The binder covers a largely helical patch on a putative methyltransferase from Clostridiaceae. Methionine, tyrosine, leucine and isoleucine side chains give the patch a hydrophobic centre, with polar and charged residues around its rim.

Target sequence: MDKITLLKMIYEKESAVNQVDDQNISLEDLISGDRKLRKLISDLQSEQLVQYTNSKITLTNMGKYLAKIL

Starting design, a 94-residue minibinder: SSEEEEALIASASSREEALEVYKKLIEEKLRELDRLRRESKRPPSTLELARTVGEEALEEAERGNVSEDKLRYVVEFLKAVIAAVRDSEARASQ

Predicted structure:
Amino acid sequence: MDKITLLKMIYEKESAVNQVDDQNISLEDLISGDRKLRKLISDLQSEQLVQYTNSKITLTNMGKYLAKIL
Amino acid sequence: SSEEEEALIASASSREEALEVYKKLIEEKLRELDRLRRESKRPPSTLELARTVGEEALEEAERGNVSEDKLRYVVEFLKAVIAAVRDSEARASQ
Repeated sequence: MDKITLLKMIYEKESAVNQVDDQNISLEDLISGDRKLRKLISDLQSEQLVQYTNSKITLTNMGKYLAKIL
Repeated sequence: SSEEEEALIASASSREEALEVYKKLIEEKLRELDRLRRESKRPPSTLELARTVGEEALEEAERGNVSEDKLRYVVEFLKAVIAAVRDSEARASQ
């Protein structure tokens, strides 16, 4: 998994219109248990593509536009 | 300049004209990114990503295989990167 793939996964999670928020594992939980994912999130954050809002990872406007392009 | 860009887009009377406007906007943003990269001692990796995204979008537009919406998203992404870099440079100079 790479940085761009993770960005797109976050985008699809945020924009899921038909998905019930009954996911067994949150993105934040997945990241806490995986060092590679934590590094990828840190990289996305340093590039201002994601941010923490109320302890949740969300896309910035820059990240949203990039996800729509790719 | 955002109002000027929107006016230019609104003035397009056909899909072909709108695509040409977006191509010119992307070219302008790519030139601005290049200037920012030259002025920066340690340019963030986002500048390189933005250049790649913009150049690929121009290539797709030349082949006629790109939607107007995608070009609009590219313009907005490039604008966001430019703004972020300029804000970072302004803070560093304080």

The binder's fourth helix lies against target M62, Y65, L66, K68 and I69, while its third helix reaches target E47 and I69. All structures and outcomes here come from computation rather than experiment. Each candidate makes substitutions in the working design, the best sequence so far, and is compared with it.

## Candidate 1: Y73F and F77L

In the fourth helix, binder Y73 rests against target Y65, K68 and I69, and binder F77 against target M62, L66 and I69. Once Y73F and F77L are in the sequence, predicted affinity is far lower, so the starting design stays.

No reliable binding arrangement emerges. Losing the hydroxyl at 73 or the ring at 77 could be responsible, but their effects cannot be separated.

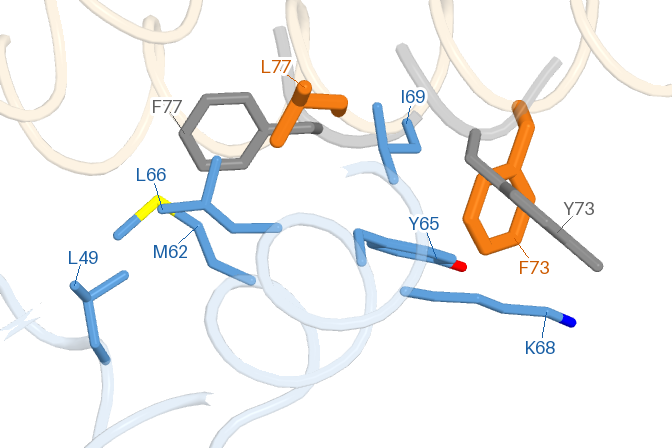
Y73F and F77L, with old side chains in gray, new ones in orange, and target residues including M62, Y65, L66 and I69 in blue. These views use one predicted model apiece and draw its polar contacts as dashes; a bond that most other predictions lack is treated as absent in the text.

## Candidate 2: V74A and F77Y

Binder V74 touches target I69, one helical turn from where binder F77 meets the hydrophobic centre. Here's what V74A and F77Y do to this binder: they sharply lower its computed affinity. Neither is kept.

Y77 retains the phenylalanine's partners, whereas A74 hardly reaches target I69. That suggests a cost from lost packing at 74, though the new hydroxyl could also contribute.

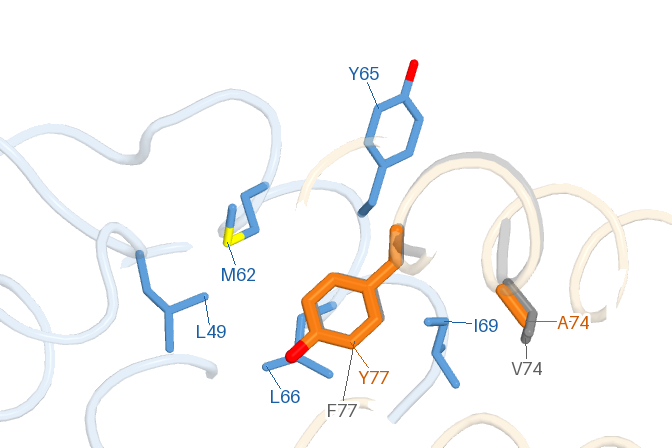
V74A and F77Y beside target M62, L66 and I69.

## Candidate 3: P43L and A80E

Binder P43 sits in a loop without lasting target contact, and A80, in the fourth helix, touches target M62. Note that P43L and A80E together are expected to strengthen the complex. Both enter the working design.

L43 makes no steady contact here, but E80 lies along target N61, M62 and Y65, and binder T46 gains a hydrogen bond to the backbone of target E47. Glutamate's methylenes plausibly extend the packing while its charged tip stays near water, although a loop effect may share the credit.

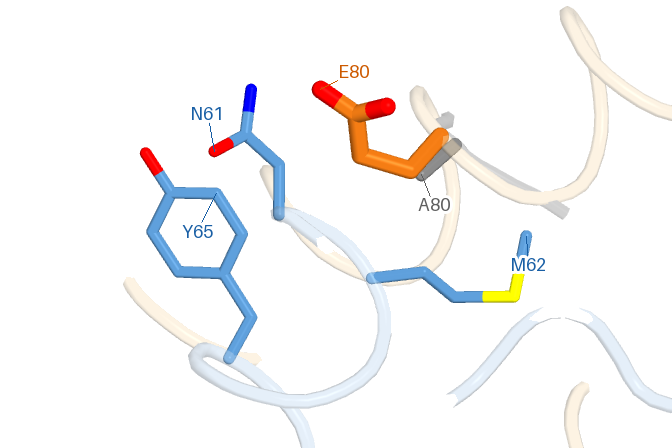
A80E with target N61, M62 and Y65.

## Candidate 4: E76V and F77L

Binder E76 leans on target Y65, and its neighbour F77 covers target M62, L66 and I69. For the E76V and F77L variant, the predicted verdict is an impaired binder, and it is set aside.

V76 still meets target Y65, but L77 no longer reaches target M62. Binder L49 gains packing against target L66, while binder T46 loses its hydrogen bond and E80 parts from target Y65. Leucine may be too small to replace the ring.

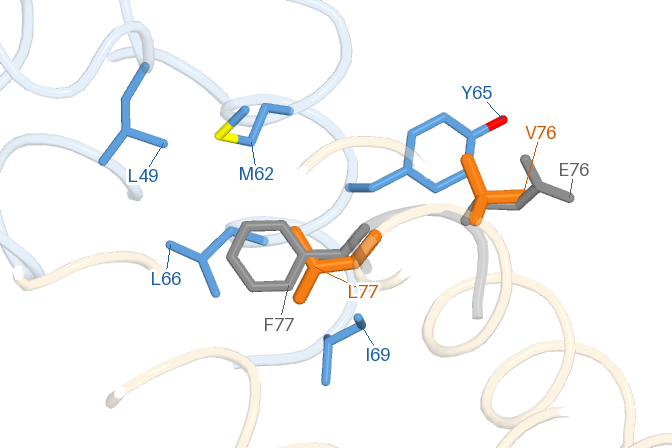
E76V and F77L near target M62, Y65, L66 and I69.

## Candidate 5: L49Y and K70D

Binder L49, in the third helix, grazes target L66, and binder K70, in the fourth, grazes target I69. Judged against the working design, the L49Y and K70D variant's modelled hold is far looser. Both substitutions are dropped.

The variant cannot be placed on the target with confidence. Crowding by tyrosine or a poorly accommodated negative charge is conceivable, but there are no contacts to decide between them.

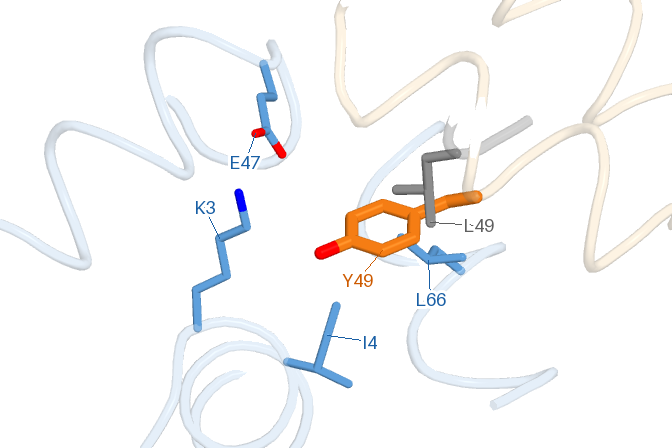
Binder L49Y with target K3, I4, E47 and L66.

## Candidate 6: V66I and F77Y

Binder V66 is a loop residue with no regular target partner, while F77 sits on the hydrophobic centre. V66I and F77Y in the binder are expected to leave affinity about intact, and the working design stands.

I66 stays out of contact, and Y77 keeps target M62, L66 and I69. Tyrosine seems to preserve the ring's role, which points to V74A as the likelier problem in candidate 2.

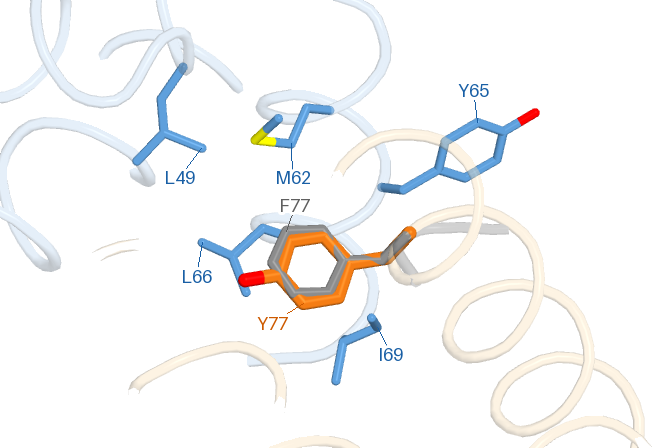
F77Y facing target M62, L66 and I69.

## Candidate 7: V74W and A84T

Binder V74 contacts target I69, and A84, farther along the same helix, only brushes target Q48 and M62. With V74W and A84T in the sequence, affinity is predicted to be much lower, so neither carries forward.

W74 still meets target I69 and T84 settles against target M62, but binder V53 loses its contact with target I69. The bulky indole may push the third helix away, though threonine, a poorer helix former than alanine, could add to the cost.

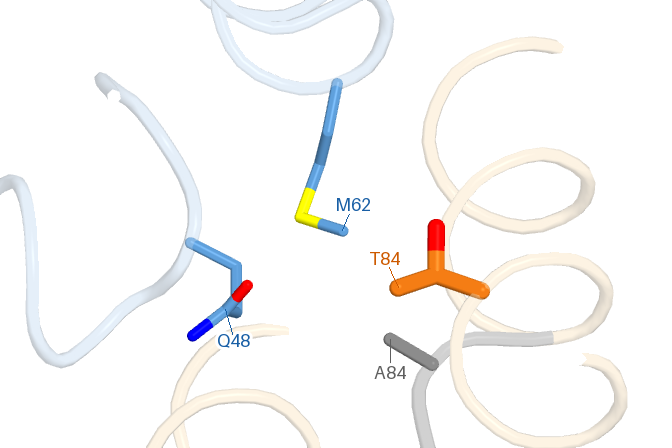
A84T next to target Q48 and M62.

## Candidate 8: K41R and F77Y

Binder K41 lies in a loop with no persistent target contact, and F77 spans target M62, L66 and I69. Here's what K41R and F77Y do: they keep predicted affinity roughly unchanged. The pair is not adopted.

R41 finds no steady partner, and Y77 spans the same residues. Again the site appears to accommodate the hydroxyl without profiting from it.

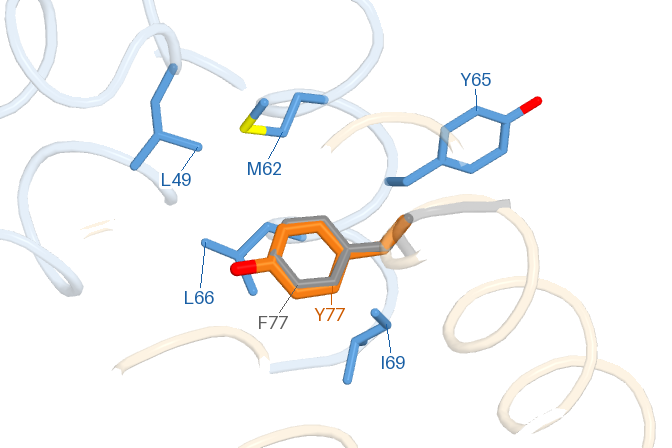
F77Y among target M62, Y65, L66 and I69.

## Candidate 9: K70Y and E76V

Binder K70 skims target I69, while binder E76 rests on target Y65. Note that K70Y and E76V are expected to leave the complex about as stable as before, so the working design is retained.

Y70 now presses against target I69, and V76 keeps target Y65. Binder E80 trades its packing against target Y65 for a hydrogen bond to target N61. Position 76 apparently can do without a charge, making F77L the stronger suspect in candidate 4.

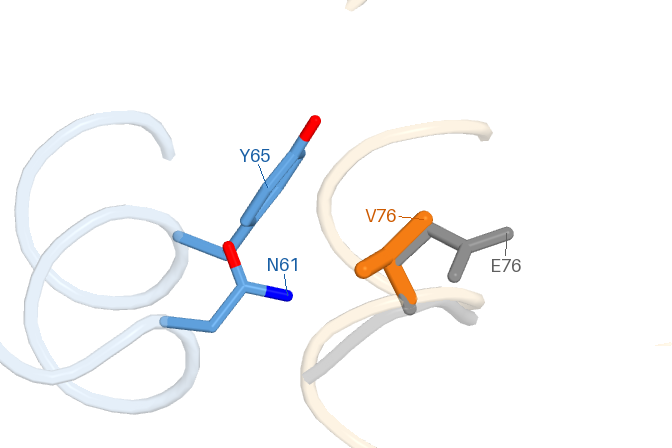
E76V with target N61 and Y65.

## Candidate 10: V53L and V81A

Binder V53 reaches from the third helix to target I69, and binder V81 from the fourth to target M62. The computed verdict on V53L with V81A is an impaired binder, and both valines stay.

L53 maintains its contact, but A81 scarcely reaches target M62. As in candidate 4, binder L49 gains target L66, binder T46 loses its hydrogen bond, and binder E80 leaves target Y65. Thinner packing over the methionine is a plausible cause, though V81A is not tested alone.

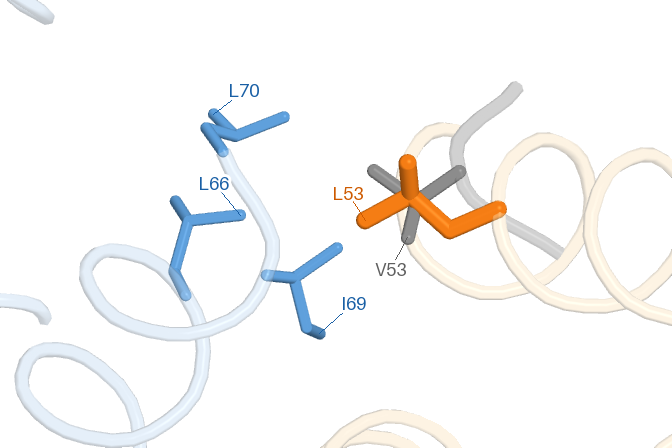
V53L near target L66, I69 and L70.

## Candidate 11: Y73G and F77Y

Binder Y73 covers target Y65, K68 and I69, one turn from binder F77 on the hydrophobic centre. Against the working design, the Y73G and F77Y variant's predicted hold is much looser, and it is discarded.

G73 is left with only a glancing contact to target I69. Y77 adds target Y65, and binder V53 shifts from target I69 to L66. Since F77Y is tolerated elsewhere, glycine probably does the damage by removing a broad packing surface and making the helix more flexible.

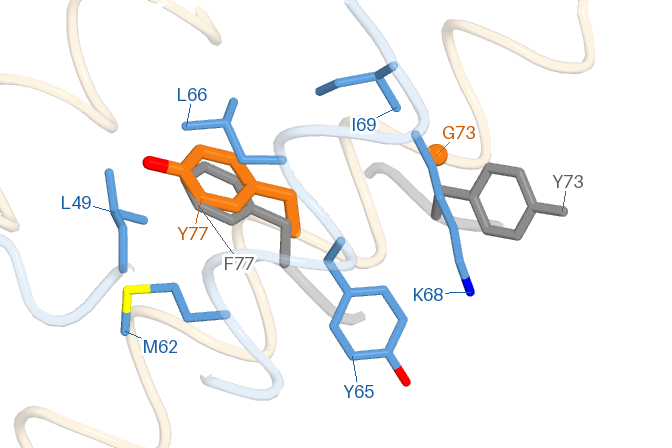
Y73G and F77Y with target M62, Y65, L66, K68 and I69.

## Candidate 12: V74I and E76D

Binder V74 meets target I69, and binder E76 meets target Y65. V74I and E76D in the binder are expected to lower affinity greatly. Neither is taken forward.

Both changes look conservative, yet no dependable model of the complex results, so contacts offer no explanation. Isoleucine might overfill a snug space, and aspartate is both shorter than glutamate and less suited to a helix.

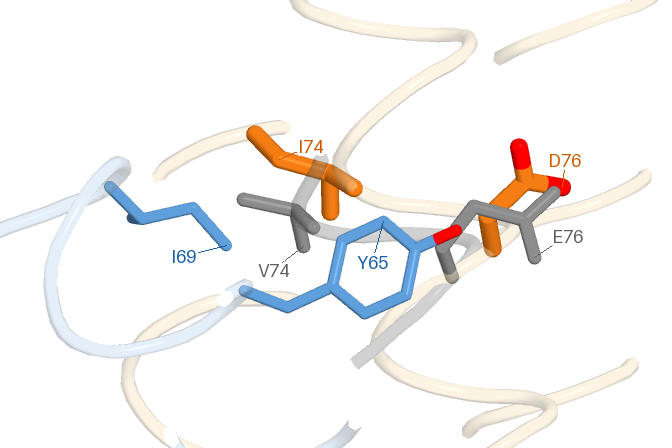
V74I and E76D beside target Y65 and I69.

## Candidate 13: V53I and K70M

Binder V53 sits against target I69, which binder K70 touches only lightly. Once V53I and K70M are in the sequence, computed affinity is about the same, and the working design remains.

Both new side chains contact target I69, and binder L49 gains target L66. Binder T46 loses its hydrogen bond and E80 its contact with target Y65, so gains and losses may cancel. Those same losses therefore need not explain candidates 4 and 10.

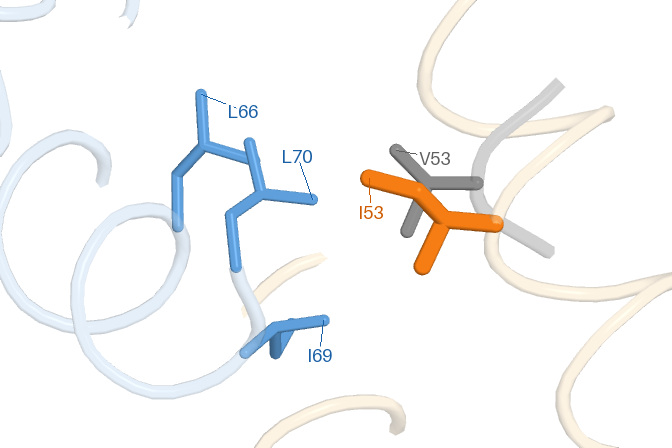
V53I alongside target L66, I69 and L70.

## Candidate 14: T46Q and Y73R

Binder T46, in the third helix, hydrogen-bonds to the backbone of target E47 and touches target M62. Binder Y73 lies across target Y65, K68 and I69. Here's what T46Q and Y73R do: they cut predicted affinity steeply, and both are rejected.

Q46 touches target E47 and M62 without the hydrogen bond. R73 bonds to the backbone of target K68 but gives up the ring's packing, and binder E80 loses target N61 and M62. The new polar contact seems poor compensation for disruption at both ends of the interface.

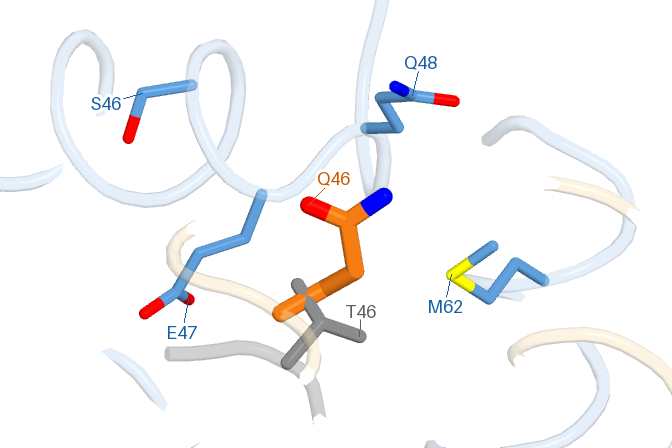
Binder T46Q with target S46, E47, Q48 and M62.

## Candidate 15: K70R and F77Q

Binder K70 sits at the fringe of target I69, while binder F77 engages target M62, L66 and I69. Note that K70R and F77Q are expected to weaken the complex severely, so the working design is unchanged.

The variant's position on the target is uncertain. Because position 70 accepts tyrosine and methionine in other candidates, the likelier cause is a polar amide replacing the ring at the hydrophobic centre.

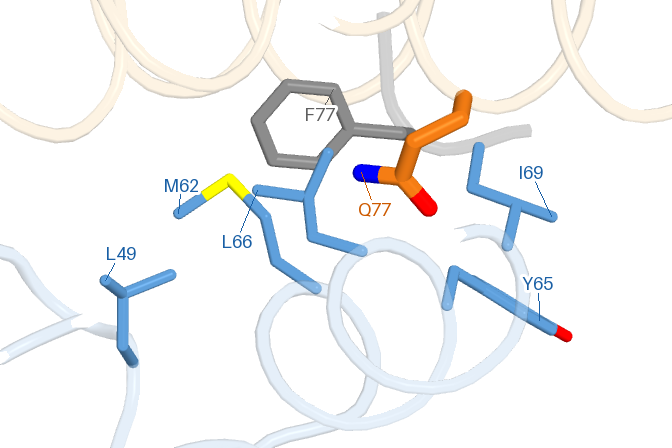
F77Q near target M62, Y65, L66 and I69.

## Candidate 16: R42G and F77Y

Binder R42 is in a loop and has no stable target contact, whereas F77 contacts target M62, L66 and I69. For R42G with F77Y, the predicted verdict is a roughly equivalent binder. Neither substitution is retained.

G42 also lacks a steady partner, and Y77 preserves the ring's contacts. The loop arginine appears to contribute little to the interface.

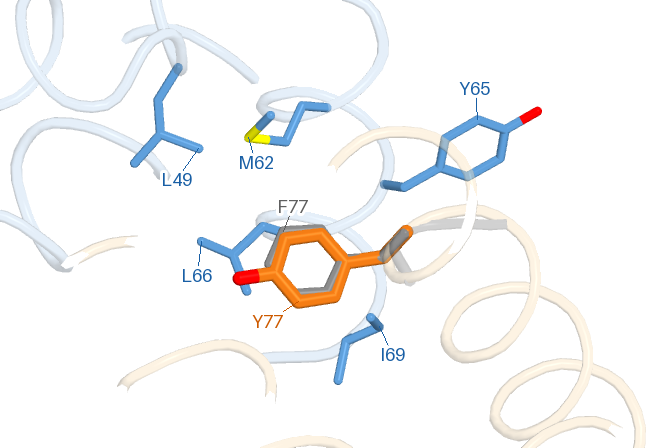
F77Y shown with target M62, L66 and I69.

## Candidate 17: S45R and E56D

In the third helix, binder S45 hydrogen-bonds to target E47, and binder E56 has no consistent target contact. Judged against the working design, the S45R and E56D variant's modelled hold is firmer. It becomes the new working design.

R45 lies against target E47, forms a salt bridge with it, and hydrogen-bonds to target S46, while D56 remains out of contact. Arginine's reach and positive charge suit this acidic rim and probably explain the gain, though E56D is not tested separately.

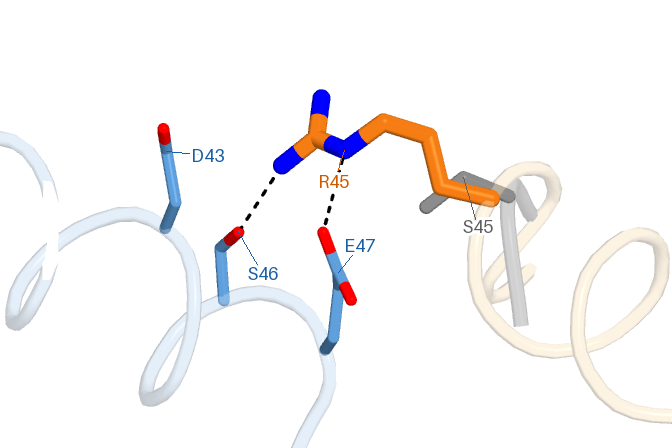
S45R with target D43, S46 and E47.

## Candidate 18: F77I and E80Q

Binder F77 rests on target M62, L66 and I69, and binder E80 on target N61, M62 and Y65. F77I and E80Q in the binder are expected to lower affinity by a wide margin, so neither is kept.

No trustworthy bound structure emerges. Losing the ring would fit the results with leucine and glutamine at 77, but removing the charge at 80 may matter too.

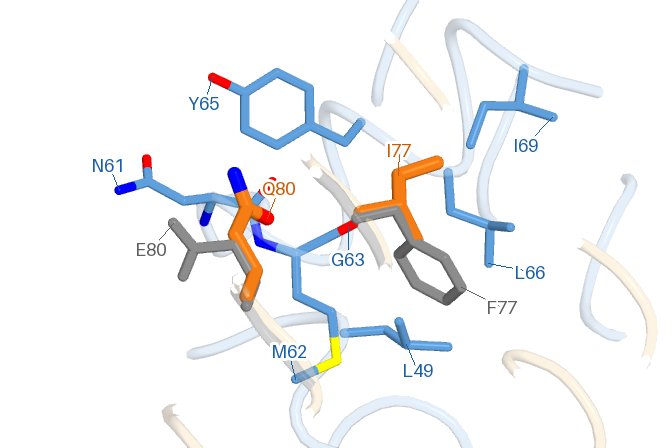
F77I and E80Q laid onto the working design's pose, with target N61, M62, Y65, L66 and I69.

## The final design

The best design is candidate 17, which carries P43L, S45R, E56D and A80E. It is predicted to bind far better than the starting design, and its interface is modelled with confidence. In this complex, binder L43 also rests against target Q48.

Final sequence: SSEEEEALIASASSREEALEVYKKLIEEKLRELDRLRRESKRLPRTLELARTVGEDALEEAERGNVSEDKLRYVVEFLKEVIAAVRDSEARASQ

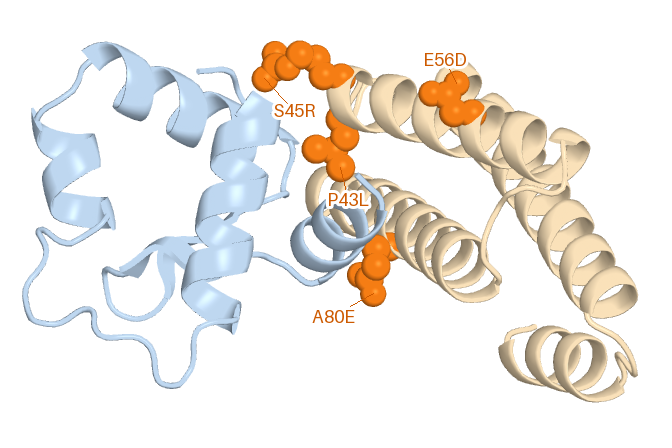
The whole final complex, with the target in pale blue, the binder in pale orange, and side chains that differ from the start as orange spheres.

## What this target wants

Because substitutions come in pairs, preferences at single positions are inferences. Over the hydrophobic centre, the predictions favor aromatic rings: phenylalanine or tyrosine at binder position 77 for target M62, L66 and I69, and tyrosine at 73 for target Y65, K68 and I69. Around these they favor compact, branched side chains, with valine at 74 and valine or isoleucine at 53 against target I69, and valine at 81 against target M62.

At the rim, the predictions favor arginine at binder position 45 for target S46 and E47, threonine at 46 for the backbone of target E47, and glutamate at 80 along target N61, M62 and Y65. Leucine at 43 accompanies these gains. There is some latitude at binder loop positions 41, 42 and 66, for tyrosine or methionine at 70, and for valine at 76.

The predictions argue against giving up either aromatic ring, shrinking or enlarging binder V74, or trimming V81. They also suggest caution with tyrosine at binder position 49 and aspartate at 70 or 76. Overall, they favor keeping the closely fitted hydrophobic centre intact and adding longer, charged side chains that reach the polar rim.